Q: The target is a bacterial ATP synthase F1 complex delta/epsilon subunit N-terminal domain-containing protein.

Target sequence: MRVSVISAERSVFDGEAESVVAPAYDGLVGILPRHAPFMTLLGEGIVRIRKSGTGEVTTRLEVKGGFLQVASNVVRIVARSARPADA

Starting nanobody binder, numbered sequentially: EVQLVESGGGLVQAGGSLRLSCAASGFTYDNYIDGWYRQAPGKQRVVVASIDPYGTTRYSNSVKGRFTISRDNAKNTVYLQMNSLKPEDTAVYYCAKHVLEKRGDDLDLEDYWGQGTQVTVSS

Structure prediction before any mutation:
Amino acid sequence: MRVSVISAERSVFDGEAESVVAPAYDGLVGILPRHAPFMTLLGEGIVRIRKSGTGEVTTRLEVKGGFLQVASNVVRIVARSARPADA
Amino acid sequence: EVQLVESGGGLVQAGGSLRLSCAASGFTYDNYIDGWYRQAPGKQRVVVASIDPYGTTRYSNSVKGRFTISRDNAKNTVYLQMNSLKPEDTAVYYCAKHVLEKRGDDLDLEDYWGQGTQVTVSS
């Protein structure tokens, strides 16, 4: 599953993942490979990305606002702000 | 030119209902999400409801069970039905469309906002 995170028209993350957990405005959403298509708006919180083959969260991004799309086994996150979260 | 125009705001007593409308003109994108946002005095603007291209609706916890978002594609209009209104629902309400559309190697990212409509709920 390809994951792309964009903030301020800059790529903040681009890579393969086995799962993503994201802070939708109405709660956390979890995305696994071949997830059905949808879009949602983001609240504030941590995007957690697990790299394929490890099962461990390898990337944590603090986001505040934006939206997320899942389509064709690609997760696209457009964040209004995004920065690495050190935990 | 894309324009979003909200209507249906006003003054209502607590427990009452209002229906907001967001009429769009000049909008031709297929891959986008509709949102209703609100901004109370002295607060940041927050999303309260959304509807995606596949018809899935979502709501913030503060409005879940009281508000309903819907869309009429023939009229290019999105609605927010607000029931059981409370004084804390007092805010300027904005509709928005957030576009994500791939054009060859490029990605079109566009946000469109209405000018807002005032909703005031008296106790």
């Amino acid at each position: 599953m390809r994951v792309s995170v964009i903030s301020a028209e800059r790529s903040v993350f681009d890579g393969e993942a086995e799962s993503v957990v994201a802070p939708a405005y109405d709660g956390l959403v979890g995305i696994l490979p071949r997830h059905a298509p949808f879009m949602t708006l983001l609240g504030e919180g941590i995007v957690r990305i697990r790299k394929s083959g490890t099962g461990e969260v390898t990337t944590r991004l603090e986001v505040k606002g934006g939206f997320l799309q899942v389509a064709s086994n690609v997760v696209r996150i457009v964040a209004r702000s995004a920065r690495p979260a050190d935990a | 030119e894309v324009q979003l125009v909200e209507s249906g705001g006003g003054l209502v007593q607590a427990g009452g209902s209002l229906r907001l409308s967001c009429a769009a003109s000049g909008f031709t994108y297929d891959n986008y999400i509709d949102g209703w946002y609100r901004q109370a005095p002295g607060k940041q603007r927050v999303v309260v409801a959304s509807i995606d291209p596949y018809g899935t609706t979502r709501y913030s916890n503060s409005v879940k069970g009281r508000f309903t978002i819907s869309r009429d594609n023939a009229k290019n209009t999105v609605y927010l039905q607000m029931n059981s209104l409370k004084p804390e629902d007092t805010a300027v309400y904005y509709c928005a469309k957030h576009v994500l559309e791939k054009r060859g190697d490029d990605l079109d990212l566009e946000d469109y906002w209405g000018q807002g409509t005032q909703v005031t709920v008296s106790s």

All structures, and all gains or losses in binding, are computed rather than measured.

The first trial is Y54F, in the binder's CDR2, where the tyrosine rests on target P37 and F38. What happens?

A: The score is about level, so the start remains the reference, the best design so far. Phenylalanine keeps both contacts and adds target M39, suggesting that the hydroxyl is dispensable.

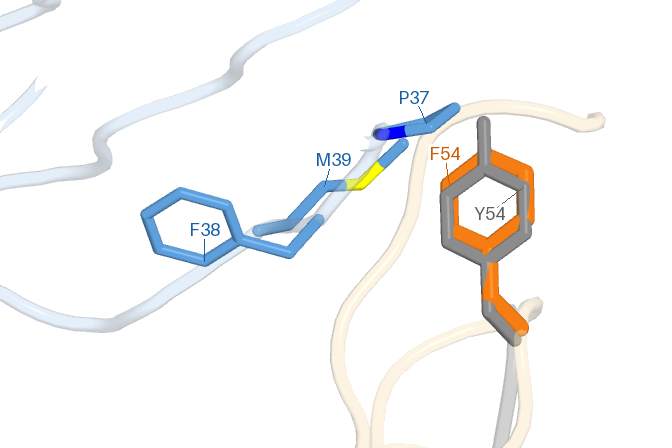
Y54F, with the old side chain in gray, the new in orange, and target P37, F38 and M39 in blue. Here and below, any dashes link polar atoms that lie close in one sampled model; the description keeps to bonds found in a majority of the models.

Q: What about D106T, replacing a CDR3 aspartate with no stable target contact?

A: It is superior by the score and becomes the reference. Threonine only grazes target I6 and E9, but binder L107 now lies against I6. Removing a negative charge near E9 may let the loop settle closer.

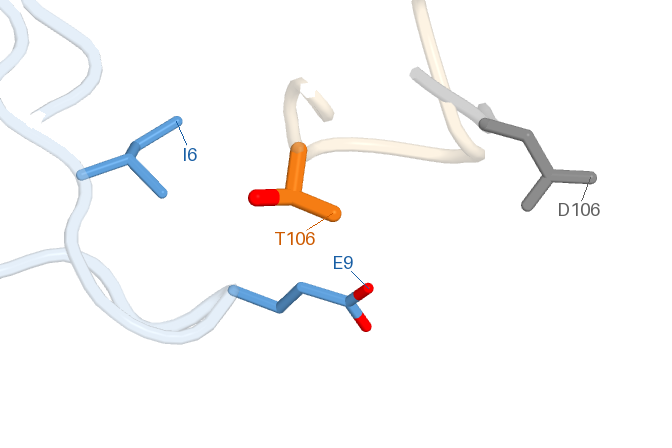
D106T near target I6 and E9, with the old binder overlaid on the new pose.

Q: Binder R58, in CDR2, has a salt bridge to target D26, a backbone hydrogen bond to Y25, and packing against both, plus F38 and T40. How does R58F fare?

A: By the score it is far inferior. No reliable pose emerges, so its contacts are unknown, though phenylalanine cannot supply the charge that pairs with D26.

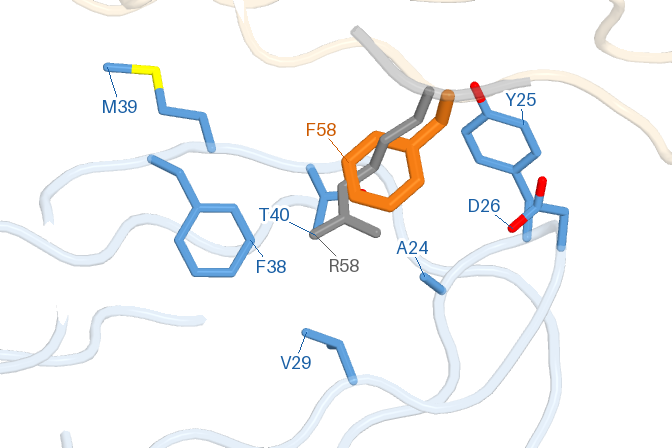
R58F with target residues including Y25, D26, F38 and T40.

Q: And S50I? This CDR2 serine sits against target Y25 and makes two hydrogen bonds with it, one involving backbone.

A: That substitution is far inferior to the reference. Isoleucine touches target Y25 and T40, but both hydrogen bonds disappear. Binder V47 loses target L41, and binder R58 loses its packing against target D26 and T40. A larger side chain without a hydroxyl probably disrupts this snug polar site.

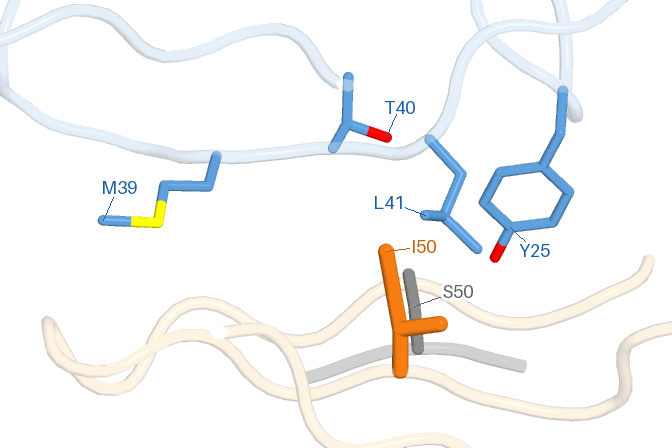
S50I amid target Y25, M39, T40 and L41.

Q: What if R58L replaces the binder arginine that pairs with target D26?

A: The result is far inferior by the score. Leucine retains the backbone bond to target Y25 and contact with Y25 and D26, but loses the salt bridge, F38 and T40. Binder V47 also loses target L41, and binder Y59 its bond to Y25. Both replacements suggest that arginine's charge and reach matter.

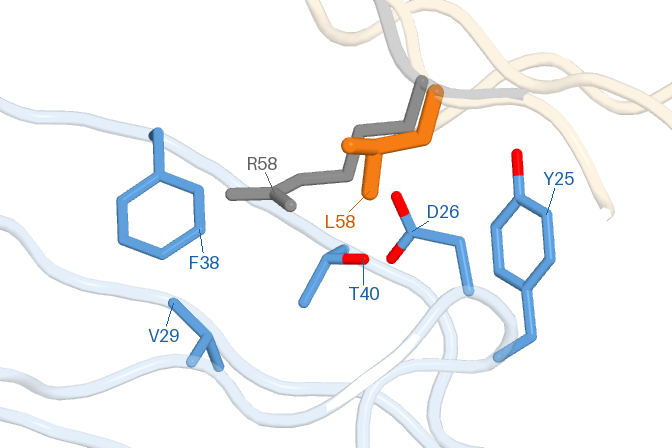
R58L beside target Y25, D26, V29, F38 and T40.

Q: Binder T106 brushes target I6 and E9. What does T106P do?

A: It is inferior by the score, so threonine stays. Proline sits more fully against both residues, but binder L107 loses target R76. The rigid ring may bend the loop unfavorably.

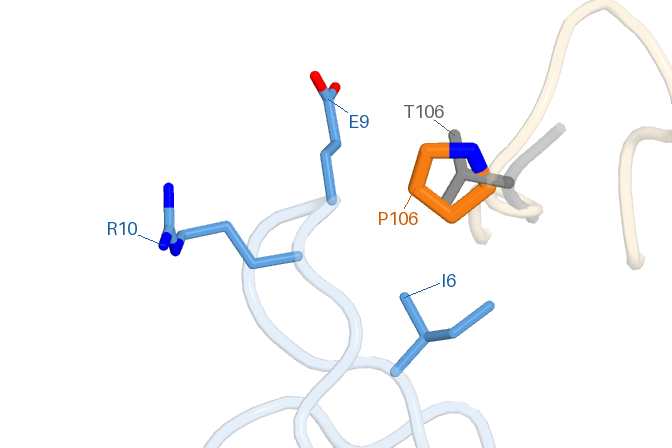
T106P near target I6, E9 and R10.

Q: In CDR1, I33 nestles against target M39, T40, L41 and F67. How does I33T compare?

A: This variant is inferior to the reference. Only the F67 contact survives, probably because the smaller, more polar threonine cannot cover this largely hydrophobic patch.

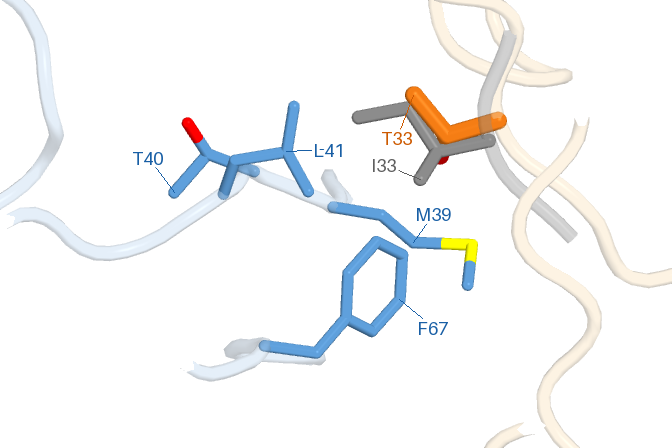
I33T with target M39, T40, L41 and F67.

Q: D111S changes a CDR3 aspartate that forms a salt bridge with target R80. What follows?

A: The score is essentially unchanged, and the reference stands. Serine has no lasting target contact, so the bridge seems to add little, perhaps because water competes for its charges.

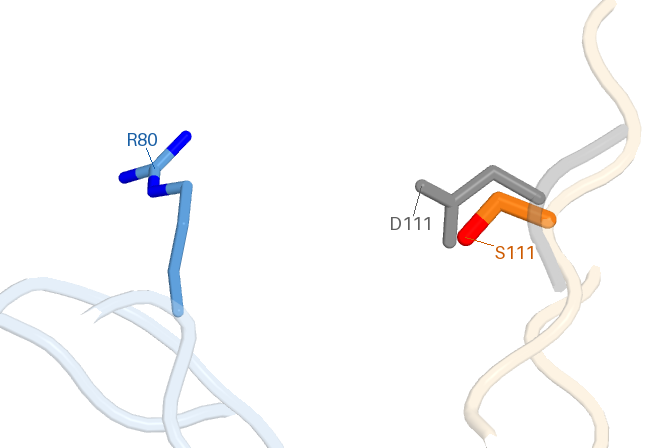
D111S and target R80.

Q: Also in CDR3, D108 lies near the like charge of target E9. What about D108R?

A: Superior by the score, it joins D106T in the reference. Arginine rests against E9, and binder T106 now packs there too, hydrogen-bonding to E9's backbone. Binder L109 gains target G66, while binder L107 loses target R76. Relief of charge repulsion is the likely reason.

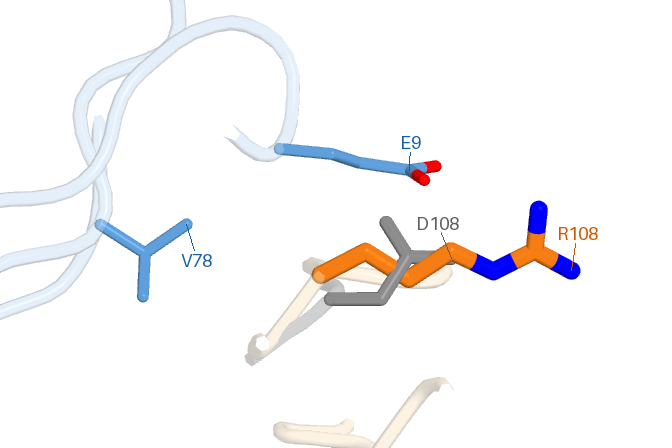
D108R beside target E9 and V78.

Q: Binder Y59, in CDR2, makes a backbone hydrogen bond to target Y25. How does Y59N do?

A: It roughly ties with the reference and is not kept. Asparagine only skims target Y25 and D26, so the lost bond appears to matter little.

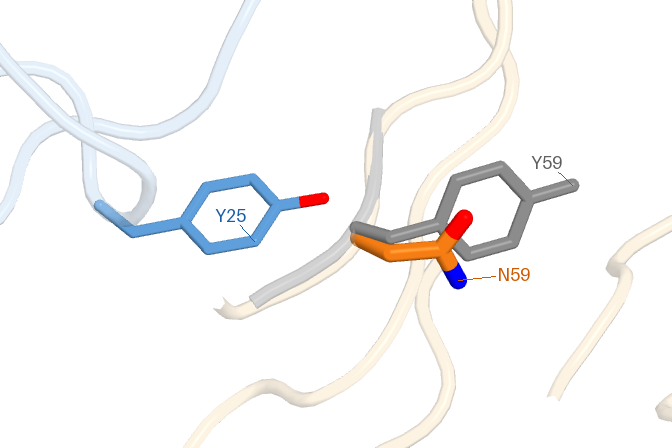
Y59N near target Y25.

Q: And R108K, where the binder's arginine leans on target E9?

A: The two are comparable by the score, and arginine stays. Lysine hardly reaches E9, suggesting that charge matters more here than close packing.

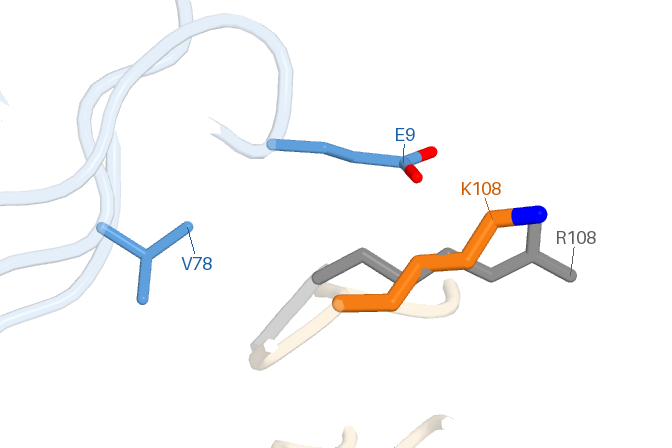
R108K with target E9 and V78.

Q: H98, in CDR3, contacts target L41. What comes of H98Y?

A: The score marks it as inferior. Tyrosine still touches L41, and binder Y37 now does too, so the contacts do not explain the decline.

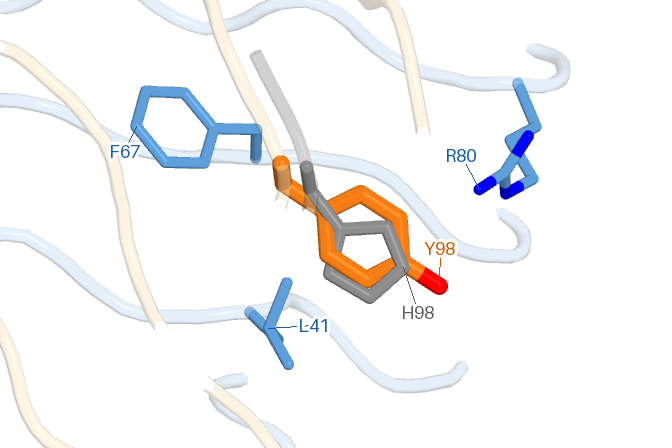
H98Y among target L41, F67 and R80.

Q: What about Y59F, at the binder position with a backbone bond to target Y25?

A: It is on a par with the reference, which keeps tyrosine. The bond persists, as expected for one that needs no side-chain hydroxyl at this position.

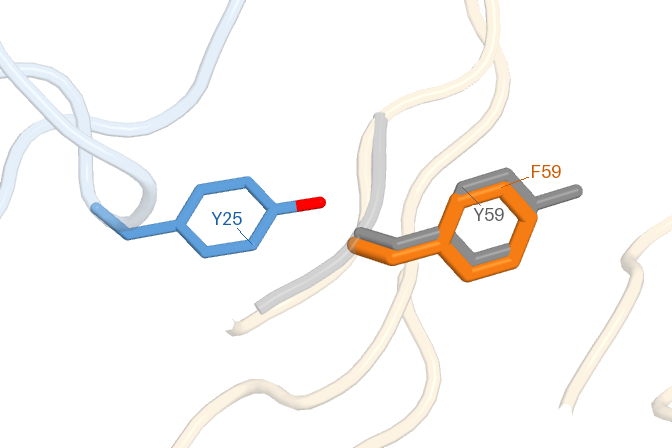
Y59F beside target Y25.

Q: L107V shortens a CDR3 leucine lying against target I6 and V78. Does the score move?

A: Hardly, and leucine is retained. Valine makes glancing contact with target I6, E9, R76 and V78, so a looser fit seems tolerable.

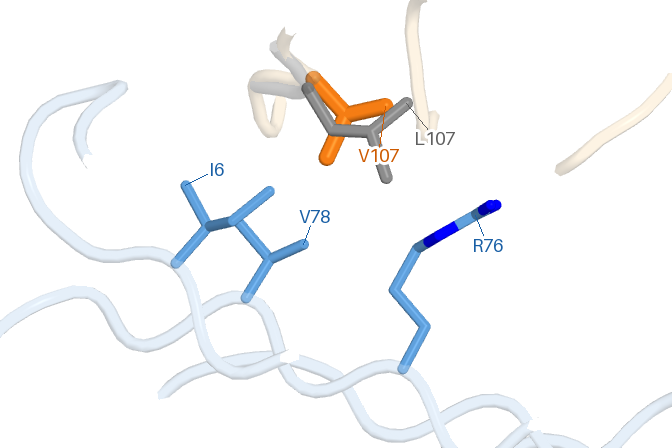
L107V near target I6, R76 and V78.

Q: D34, in CDR1, has no consistent contact with the target. How does D34M fare?

A: It is superior by the score and enters the reference. Methionine makes no consistent contact either. Binder N31 gains target M39 and binder H98 gains target F67, while binder R108 loses its packing against target E9. The benefit may be indirect, through the nanobody's own packing, but the contacts cannot establish that.

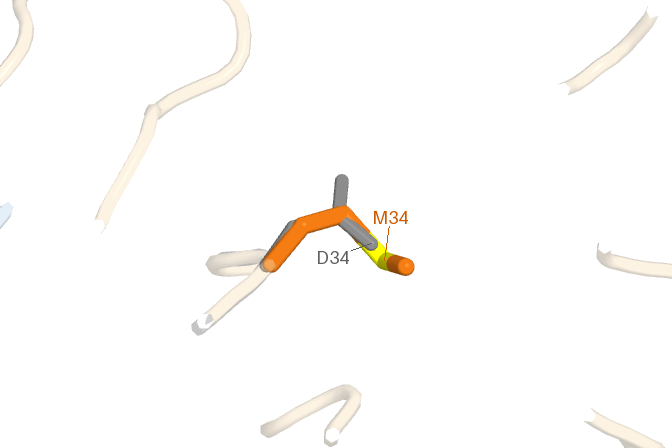
D34M, with no target residue close enough to be drawn.

Q: Binder S50 touches target Y25 and hydrogen-bonds with it twice. What does S50T do?

A: This trial comes out about even, so serine remains. Threonine preserves those interactions and adds target L41. Set beside S50I, this points to a need for a small side chain with a hydroxyl.

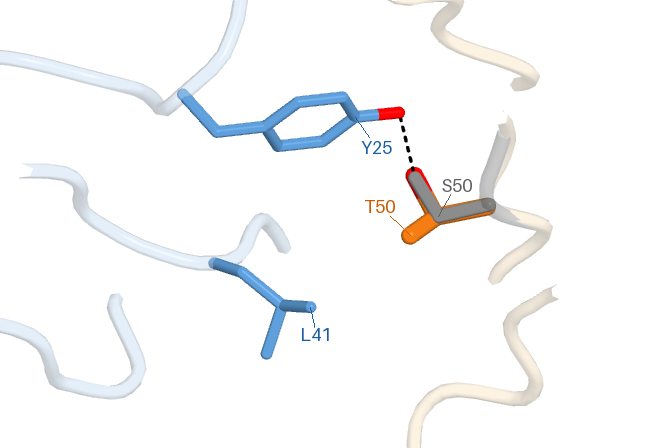
S50T with target Y25 and L41.

Q: L100, in CDR3, sits against target F67 and V78. What about L100I?

A: Isoleucine is inferior by the score and is not adopted. It touches the same two residues, so the contacts offer no explanation, though branching nearer the backbone may fit less well.

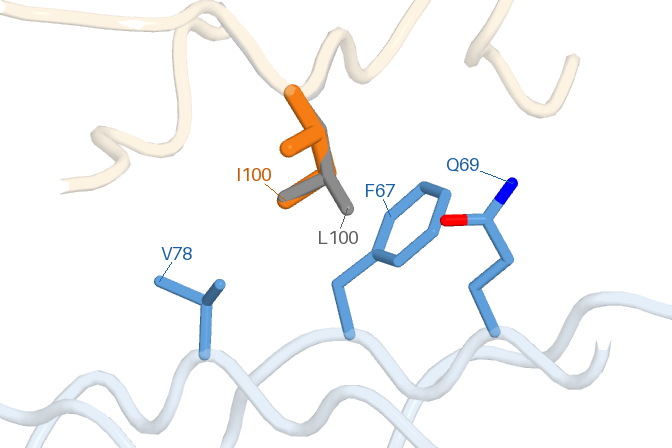
L100I beside target F67, Q69 and V78.

Q: Which design is best overall?

A: The one carrying D34M, D106T and D108R. It is far superior to the start by the score, and its interface is confidently predicted.

Its sequence: EVQLVESGGGLVQAGGSLRLSCAASGFTYDNYIMGWYRQAPGKQRVVVASIDPYGTTRYSNSVKGRFTISRDNAKNTVYLQMNSLKPEDTAVYYCAKHVLEKRGDTLRLEDYWGQGTQVTVSS

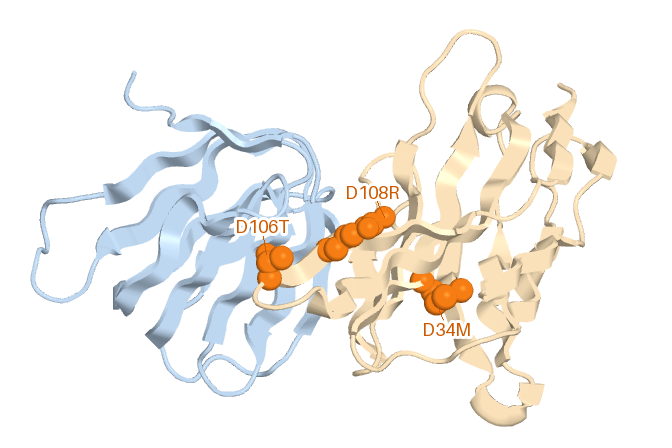
The final complex, with the target in pale blue, the binder in pale orange, and side chains that differ from the start as orange spheres.

Q: What does this target want from a binder?

A: Around target Y25 and D26, the predictions favor serine or threonine at binder position 50 and arginine at 58; the largest predicted losses come from abandoning these. Across the hydrophobic surface of target M39, L41, F67 and V78, they favor binder I33, H98 and L100, while either tyrosine or phenylalanine at binder 54 suits target P37 and F38.

Near target I6 and E9, they favor a binder loop with threonine at 106, leucine or valine at 107, and arginine or lysine at 108. Methionine is preferred to aspartate at binder 34, and binder 59 and 111 tolerate the substitutions tried.

In the binder, the predictions argue against aspartate near target E9, isoleucine at 50, hydrophobic replacements at 58, threonine at 33, tyrosine at 98, isoleucine at 100 and proline at 106.